# A nanobody against a gammaproteobacterial sulfurtransferase

The target is a sulfurtransferase from Gammaproteobacteria, or possibly one domain of it. The site is a mostly helical surface that mixes aromatic side chains with alanines and arginines.

Target sequence: MEEDWSREIAERRARHRGIELQDGHWEVIRFLRQYYSAYGPVTHARELTRALESRFADRGGSRYLYRLFPHGPVVEGCHIAGLAPPAGSRNSSFGSVM

Starting nanobody: QVQLQESGGGLVQPGGSLRLSCAASGDTDSIDIVGWYRQAPGHQRELVAVKFRSGVKIYTESVKGRFTISRDNARKMVYLQMNSLKPEDTAVYYCNAVILSTEPDSFKPDIYWGQGTQVTVSS

The two are predicted to dock like this:
Amino acid sequence: MEEDWSREIAERRARHRGIELQDGHWEVIRFLRQYYSAYGPVTHARELTRALESRFADRGGSRYLYRLFPHGPVVEGCHIAGLAPPAGSRNSSFGSVM
Amino acid sequence: QVQLQESGGGLVQPGGSLRLSCAASGDTDSIDIVGWYRQAPGHQRELVAVKFRSGVKIYTESVKGRFTISRDNARKMVYLQMNSLKPEDTAVYYCNAVILSTEPDSFKPDIYWGQGTQVTVSS
Repeated sequence: MEEDWSREIAERRARHRGIELQDGHWEVIRFLRQYYSAYGPVTHARELTRALESRFADRGGSRYLYRLFPHGPVVEGCHIAGLAPPAGSRNSSFGSVM
Repeated sequence: QVQLQESGGGLVQPGGSLRLSCAASGDTDSIDIVGWYRQAPGHQRELVAVKFRSGVKIYTESVKGRFTISRDNARKMVYLQMNSLKPEDTAVYYCNAVILSTEPDSFKPDIYWGQGTQVTVSS
């Protein structure tokens, strides 16, 4: 259920990690939430990473995504977007960097 | 709005091939992701393949190396080439299209489905 998540919650989560959400961050958050809405539970970090890099290839792909989310666009992006990160990506306190 | 109509299903022997077609009409230039899903009796609908606007393709593990998704934007067609078919591939196959919302406060995509086409792999 997405009703527990909001823009204000995302901004709070981002500030806790030292990120001020700008338009580029919101593009990633919207992509992630729509991806999860369309495809349901994401079981492999590799697939989500490929989808993200594909969507943002025109902005620089992986390099751009890590500029936005320095601790990993998948793990950090999902946390800020209110989504459970893919299995394997959450097995460590320093999480997979994807 | 997008309308999708599948064709090309049928009965085929194990090891055979089929090519599924999906004709798209309406606002097809806005489609960000095309895909194929399948549903076997007694099972939930499962993802088979997706193709992003960028050209990146993602397949479920059981069909990798055997199935190929493609899209012809000029003809407004989506295809699924299915080779080396197995009885486990027997299902109704659905064409799918996703338009990602660009509205700043919308986090849900528009999702469109075809009616389905039956594929039966049997001796």

Numbering runs sequentially along each chain, with no antibody scheme. All structures and effects on binding here are computed predictions, not measurements. Each step mutates the reference, the best nanobody so far.

## CDR3 and its neighbours

Step 1 combines S54→T, L100→I and P104→V. Binder S54, in CDR2, hydrogen-bonds to the target's own S54; in CDR3, L100 lies against target F31 and Q34, and P104 makes a backbone hydrogen bond with target R30. The modelled interaction gets weaker. Both hydrogen bonds survive and V104 adds one to target R7, but T54 packs less and I100 loses target F31. Lost packing may be the cost.

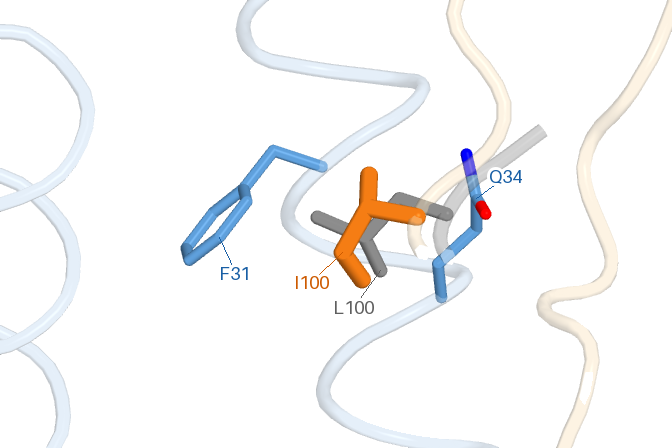
L100→I beside target F31 and Q34, with the old side chain gray, the new one orange and target residues blue. These views use one predicted model apiece and draw its polar contacts as dashes; the description keeps to bonds found in a majority of the models.

Step 2 makes Y59→F, V98→H and F107→P. Y59 has no steady contact, V98 touches target A38, and F107 rests on target W5, R30 and R33. The modelled interaction is far weaker, and the nanobody cannot be placed reliably. Losing the aromatic ring at 107 is one possible cause.

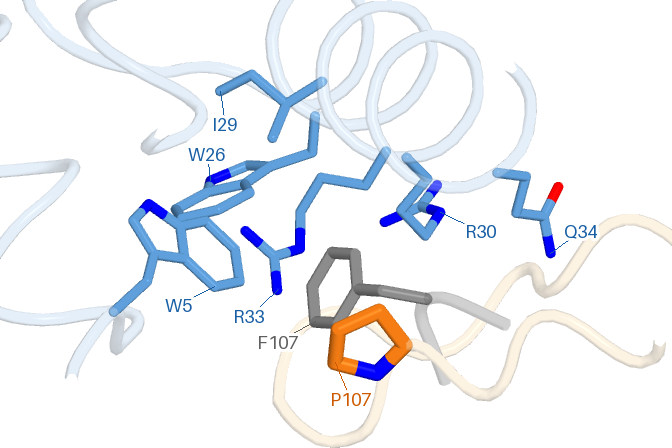
F107→P with target W5, W26, R30 and R33.

Step 3 changes that same ring alone, with F107→K. Again the modelled interaction weakens sharply, leaving no dependable pose. A phenyl ring can pack against tryptophan and the aliphatic stems of arginines, whereas lysine probably fits poorly and brings positive charge to an already positive patch.

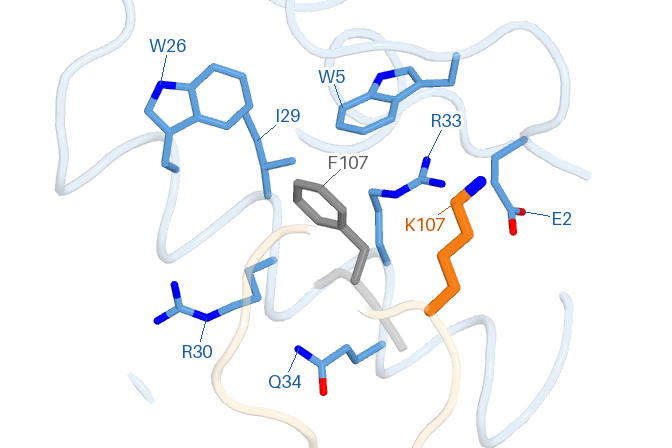
F107→K among target residues including W5, W26, R30 and R33.

Step 4 brings I58→Q, P109→K and I111→L. I58 touches target E47, P109 target Q34 and S37, and I111 target A38. The result is a much weaker modelled interaction with no trustworthy placement. Two nonpolar contacts become polar, which may matter, but the effects cannot be separated.

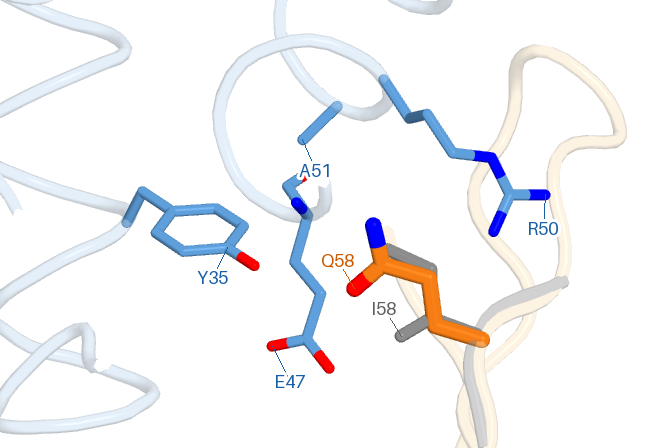
I58→Q, laid onto the reference pose, with target Y35, E47, R50 and A51.

Step 5 tries Y59→R, S106→D and F107→I. Y59 has no regular partner, S106 grazes target R30 and Q34, and F107 covers target W5, R30 and R33. The modelled interaction weakens. I107 keeps target W5 and R33 but loses R30, suggesting that isoleucine spans less of the patch than the ring does.

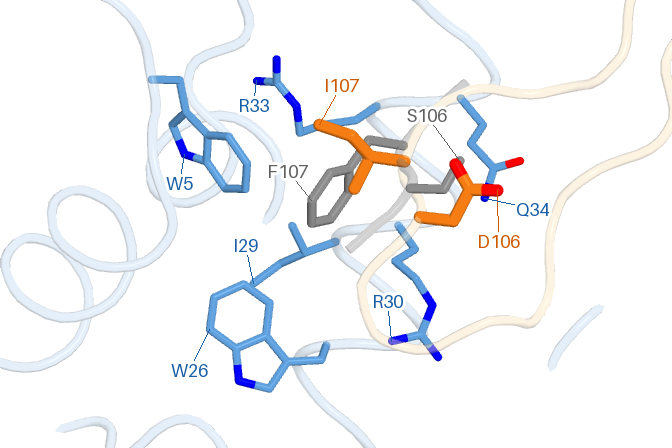
F107→I and S106→D with target W5, R30, R33 and Q34.

## Around target A38 and Y39, and along CDR3

Step 6 makes V34→T, S106→D and I111→V. V34, in CDR1, has no steady contact, S106 skims target R30 and Q34, and I111 sits on target A38. The modelled interaction gets stronger, and this becomes the reference. The mutated positions keep their contact pattern, but binder N96 gains a hydrogen bond to target Y39, while F52 and I58 reach target F31 and A51, respectively. The nanobody may settle more snugly, though no single mutation can be credited.

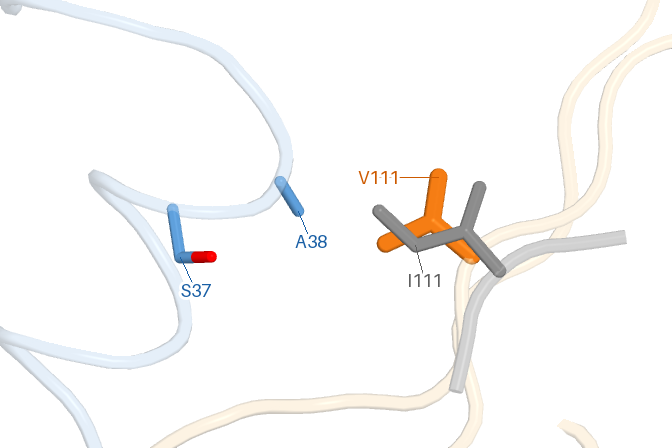
I111→V beside target S37 and A38.

Step 7 pairs V98→A with K108→L. V98 now touches target A38 and Y39, while K108 only brushes target Q34. Both mutations are carried forward, as the modelled interaction strengthens. A98 retains only target Y39, which gains a backbone hydrogen bond with binder I33. CDR2 loses its hydrogen bond to target S54, and its V56 moves onto target R50 and A51. The gain may come from this rearrangement, prompted by either mutation.

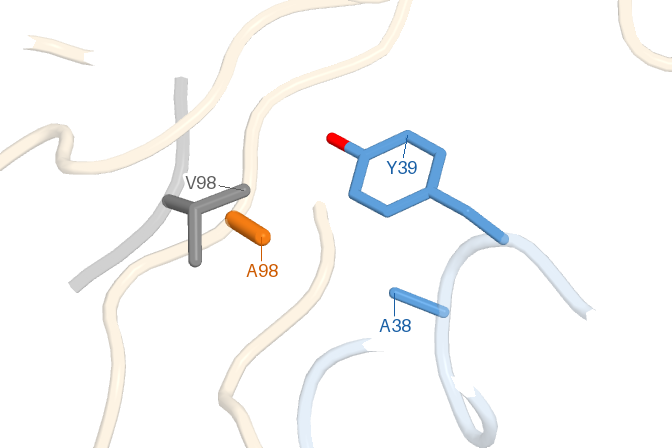
V98→A beside target A38 and Y39.

Step 8 combines A97→T, S101→G and F107→L. A97 grazes target Y39, S101 has a backbone hydrogen bond with target Q34, and F107 contacts target W5, W26, R30 and R33. The modelled interaction becomes far weaker, with no reliable pose. Glycine may loosen the loop just as it loses its aromatic anchor.

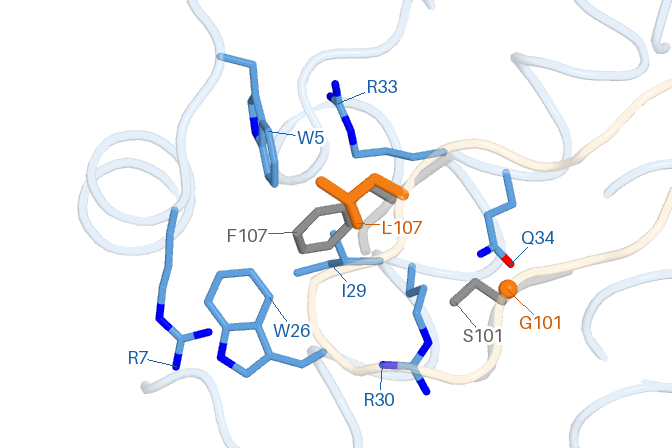
F107→L and S101→G with target W5, W26, R30, R33 and Q34.

Step 9 introduces T34→I, K57→S and F107→Y. T34 and K57 lightly touch target Y39 and E47, respectively, and F107 occupies its tryptophan and arginine patch. A weaker modelled interaction follows. Y107 loses target W26, and binder N96 stops packing against target Y39. The added hydroxyl may fit badly, but the other mutations could contribute.

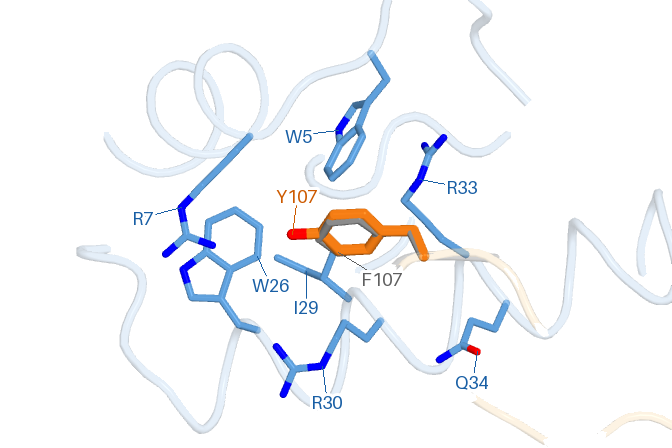
F107→Y with target W5, W26, R30 and R33.

Step 10 is A98→L alone, at a side chain resting on target Y39. The modelled interaction is essentially unchanged, so alanine stays. Leucine reaches both target A38 and Y39, but that tyrosine loses its backbone hydrogen bond with binder I33 and its packing with binder V50. Gains and losses appear to cancel.

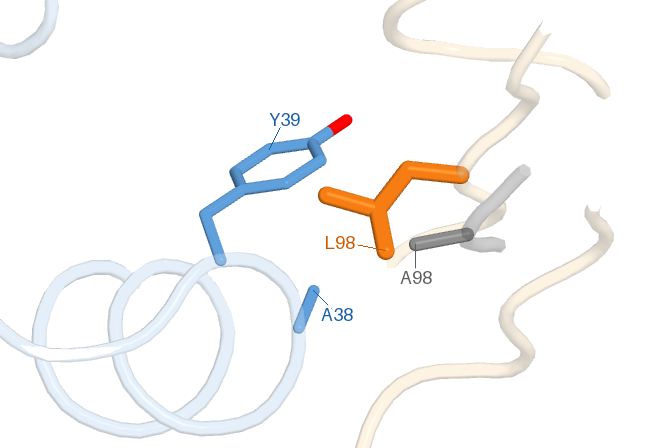
A98→L beside target A38 and Y39.

## The rim near target R30 and E47

Step 11, E103→D, shortens a side chain that only skims target R30. The modelled interaction holds level, and the reference stands. Aspartate keeps the same charge and marginal contact, which probably explains the indifference.

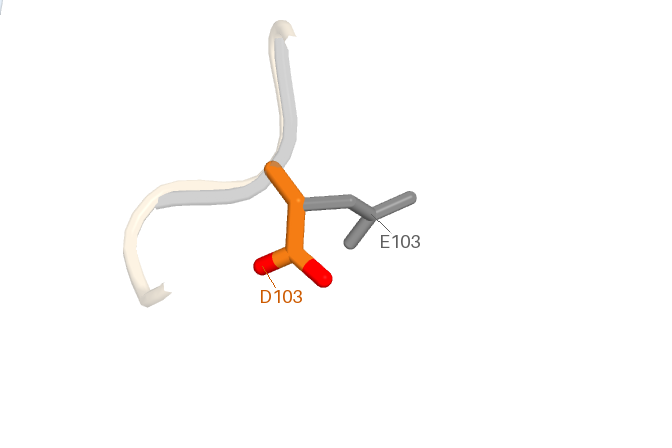
E103→D, with no target residue near enough to draw.

Step 12 makes K57→T, where the lysine grazes target E47. This strengthens the modelled interaction, and T57 joins the reference. Threonine touches the same residue just as lightly, so the contacts do not explain the gain.

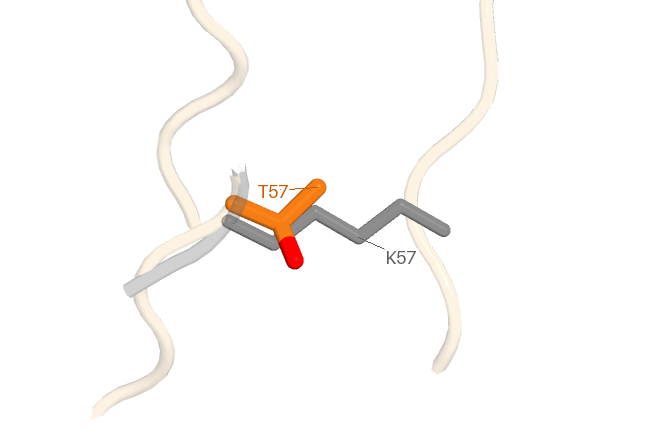
K57→T, with no target residue within drawing distance.

Step 13 combines S54→G, E103→A and the reversion D106→S. All three have only glancing contacts: binder S54 with target S54, E103 with target R30, and D106 with target R30 and Q34. The modelled interaction grows stronger, and all three are kept. Those contacts remain slight, and binder D105 loses a salt bridge to target R7, so there is no evident structural reason.

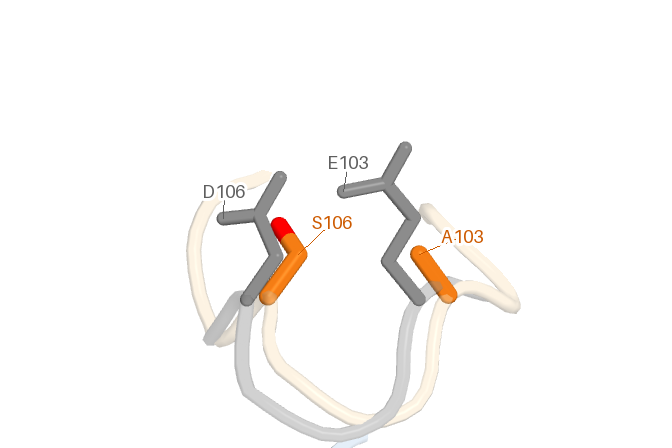
D106→S and E103→A, with no target residue close enough to show.

## The surface from target F31 to Y39

Step 14 makes G35→D, Y59→F and V111→I. Binder G35 brushes target Y39, Y59 brushes target H44, and V111 lies on target A38. The modelled interaction comes out much weaker. D35 hydrogen-bonds to target Y39, but framework Y37 loses its hold on target A38 and Y39, and I111 has no steady contact. A carboxylate crowded against the target tyrosine may disrupt more than its hydrogen bond repays.

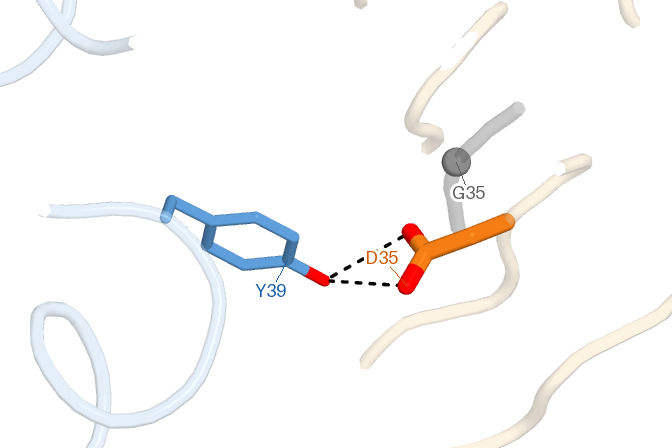
G35→D beside target Y39.

Step 15 tries A97→W, L100→D and A103→P. The alanines graze target Y39 and R30, respectively, and L100 packs against target F31 and Q34. The modelled interaction weakens greatly, and the pose shifts. D100 forms a salt bridge with target R55 but sits near the like-charged target E27; P103 meets target R7 and W26, and W97 finds no steady partner. Losing leucine's nonpolar contact plausibly contributes.

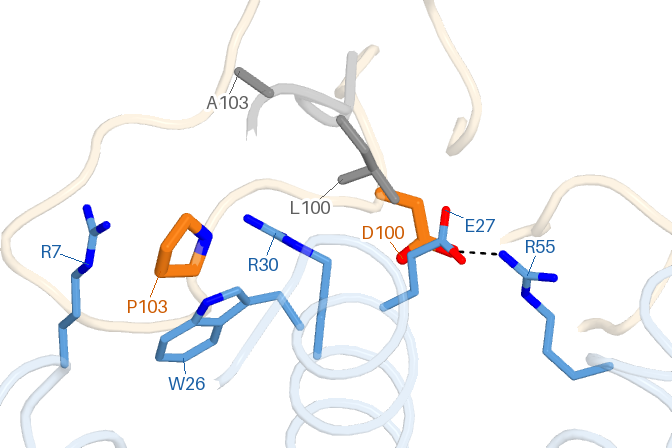
L100→D and A103→P, with the old binder laid onto the new pose, among target R7, W26, E27, R30 and R55.

Step 16 changes only the leucine on target F31 and Q34, with L100→N. Here too the modelled interaction is far weaker, and no convincing pose emerges. Asparagine is roughly leucine's shape but polar, so the target phenylalanine probably needs a hydrophobic partner.

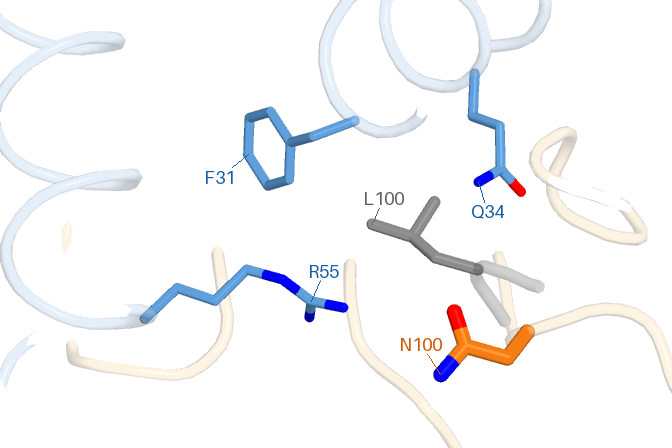
L100→N, laid onto the reference pose, with target F31, Q34 and R55.

Step 17 is A98→T, at the alanine against target Y39. The modelled interaction loses a great deal of strength, although threonine keeps that packing and adds a hydrogen bond to the tyrosine. Since the larger leucine is tolerated, the cost of burying a hydroxyl is a likelier cause than size.

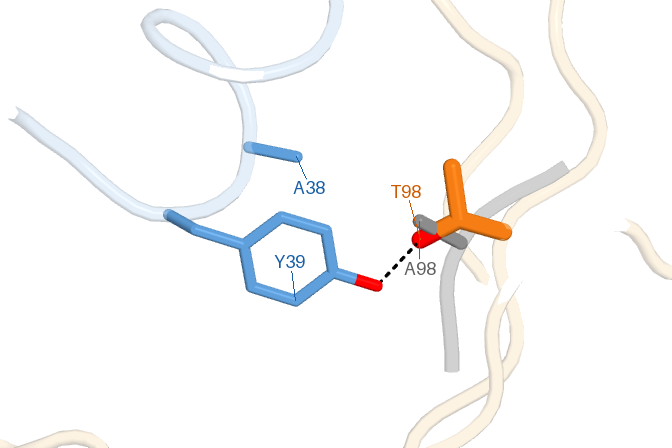
A98→T beside target A38 and Y39.

Step 18, N96→A, removes an amide that both packs against and hydrogen-bonds to target Y39. The modelled interaction gets far weaker. Alanine makes no steady contact, and binder F52 loses target L48. The asparagine seems to be a well-placed polar partner for the tyrosine.

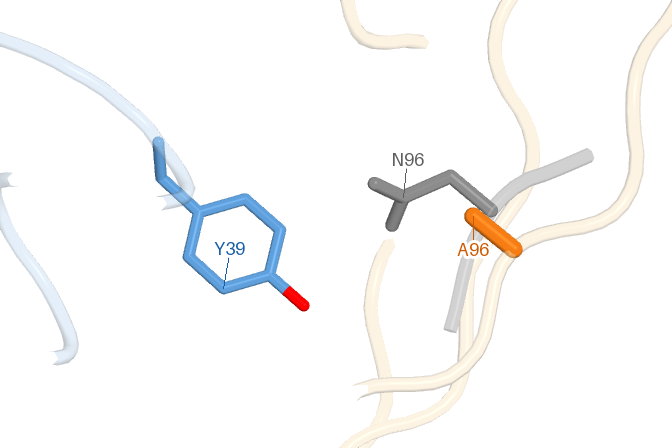
N96→A beside target Y39.

## The whole interface

The best design is the reference from step 13, carrying V34→T, S54→G, K57→T, V98→A, E103→A, K108→L and I111→V. Its modelled interaction is far stronger than the starting nanobody's, and its interface is predicted with confidence.

Final nanobody: QVQLQESGGGLVQPGGSLRLSCAASGDTDSIDITGWYRQAPGHQRELVAVKFRGGVTIYTESVKGRFTISRDNARKMVYLQMNSLKPEDTAVYYCNAAILSTAPDSFLPDVYWGQGTQVTVSS

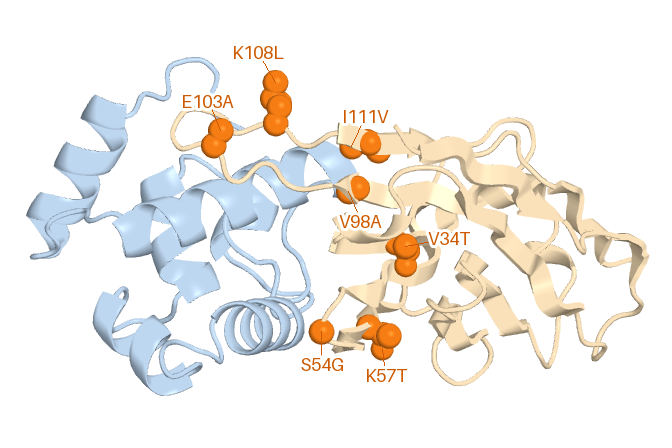
The final complex, with the target pale blue, the binder pale orange and side chains that differ from the start as orange spheres.

The predictions favor a binder that holds three patches: phenylalanine at 107 against target W5, W26, R7, R30 and R33; leucine at 100 against target F31 and Q34; and asparagine at 96, with nonpolar alanine or leucine at 98, against target Y39. Binder I33, Y37 and V50 complete the tyrosine's surroundings, and F52 covers target F31, Y35, L48 and A51, though these four are never mutated. Nonpolar V56, I58, P109 and V111 extend the binder's packing, with their individual worth unresolved.

At the rim, the predictions prefer threonine to lysine at binder position 57 and accept small, neutral residues at 54, 103 and 106. They disfavor replacing F107, especially with lysine, putting polar side chains at 98 or 100, and removing the amide at 96. A charge at binder position 35 is also suspect, though it is only tried alongside other mutations.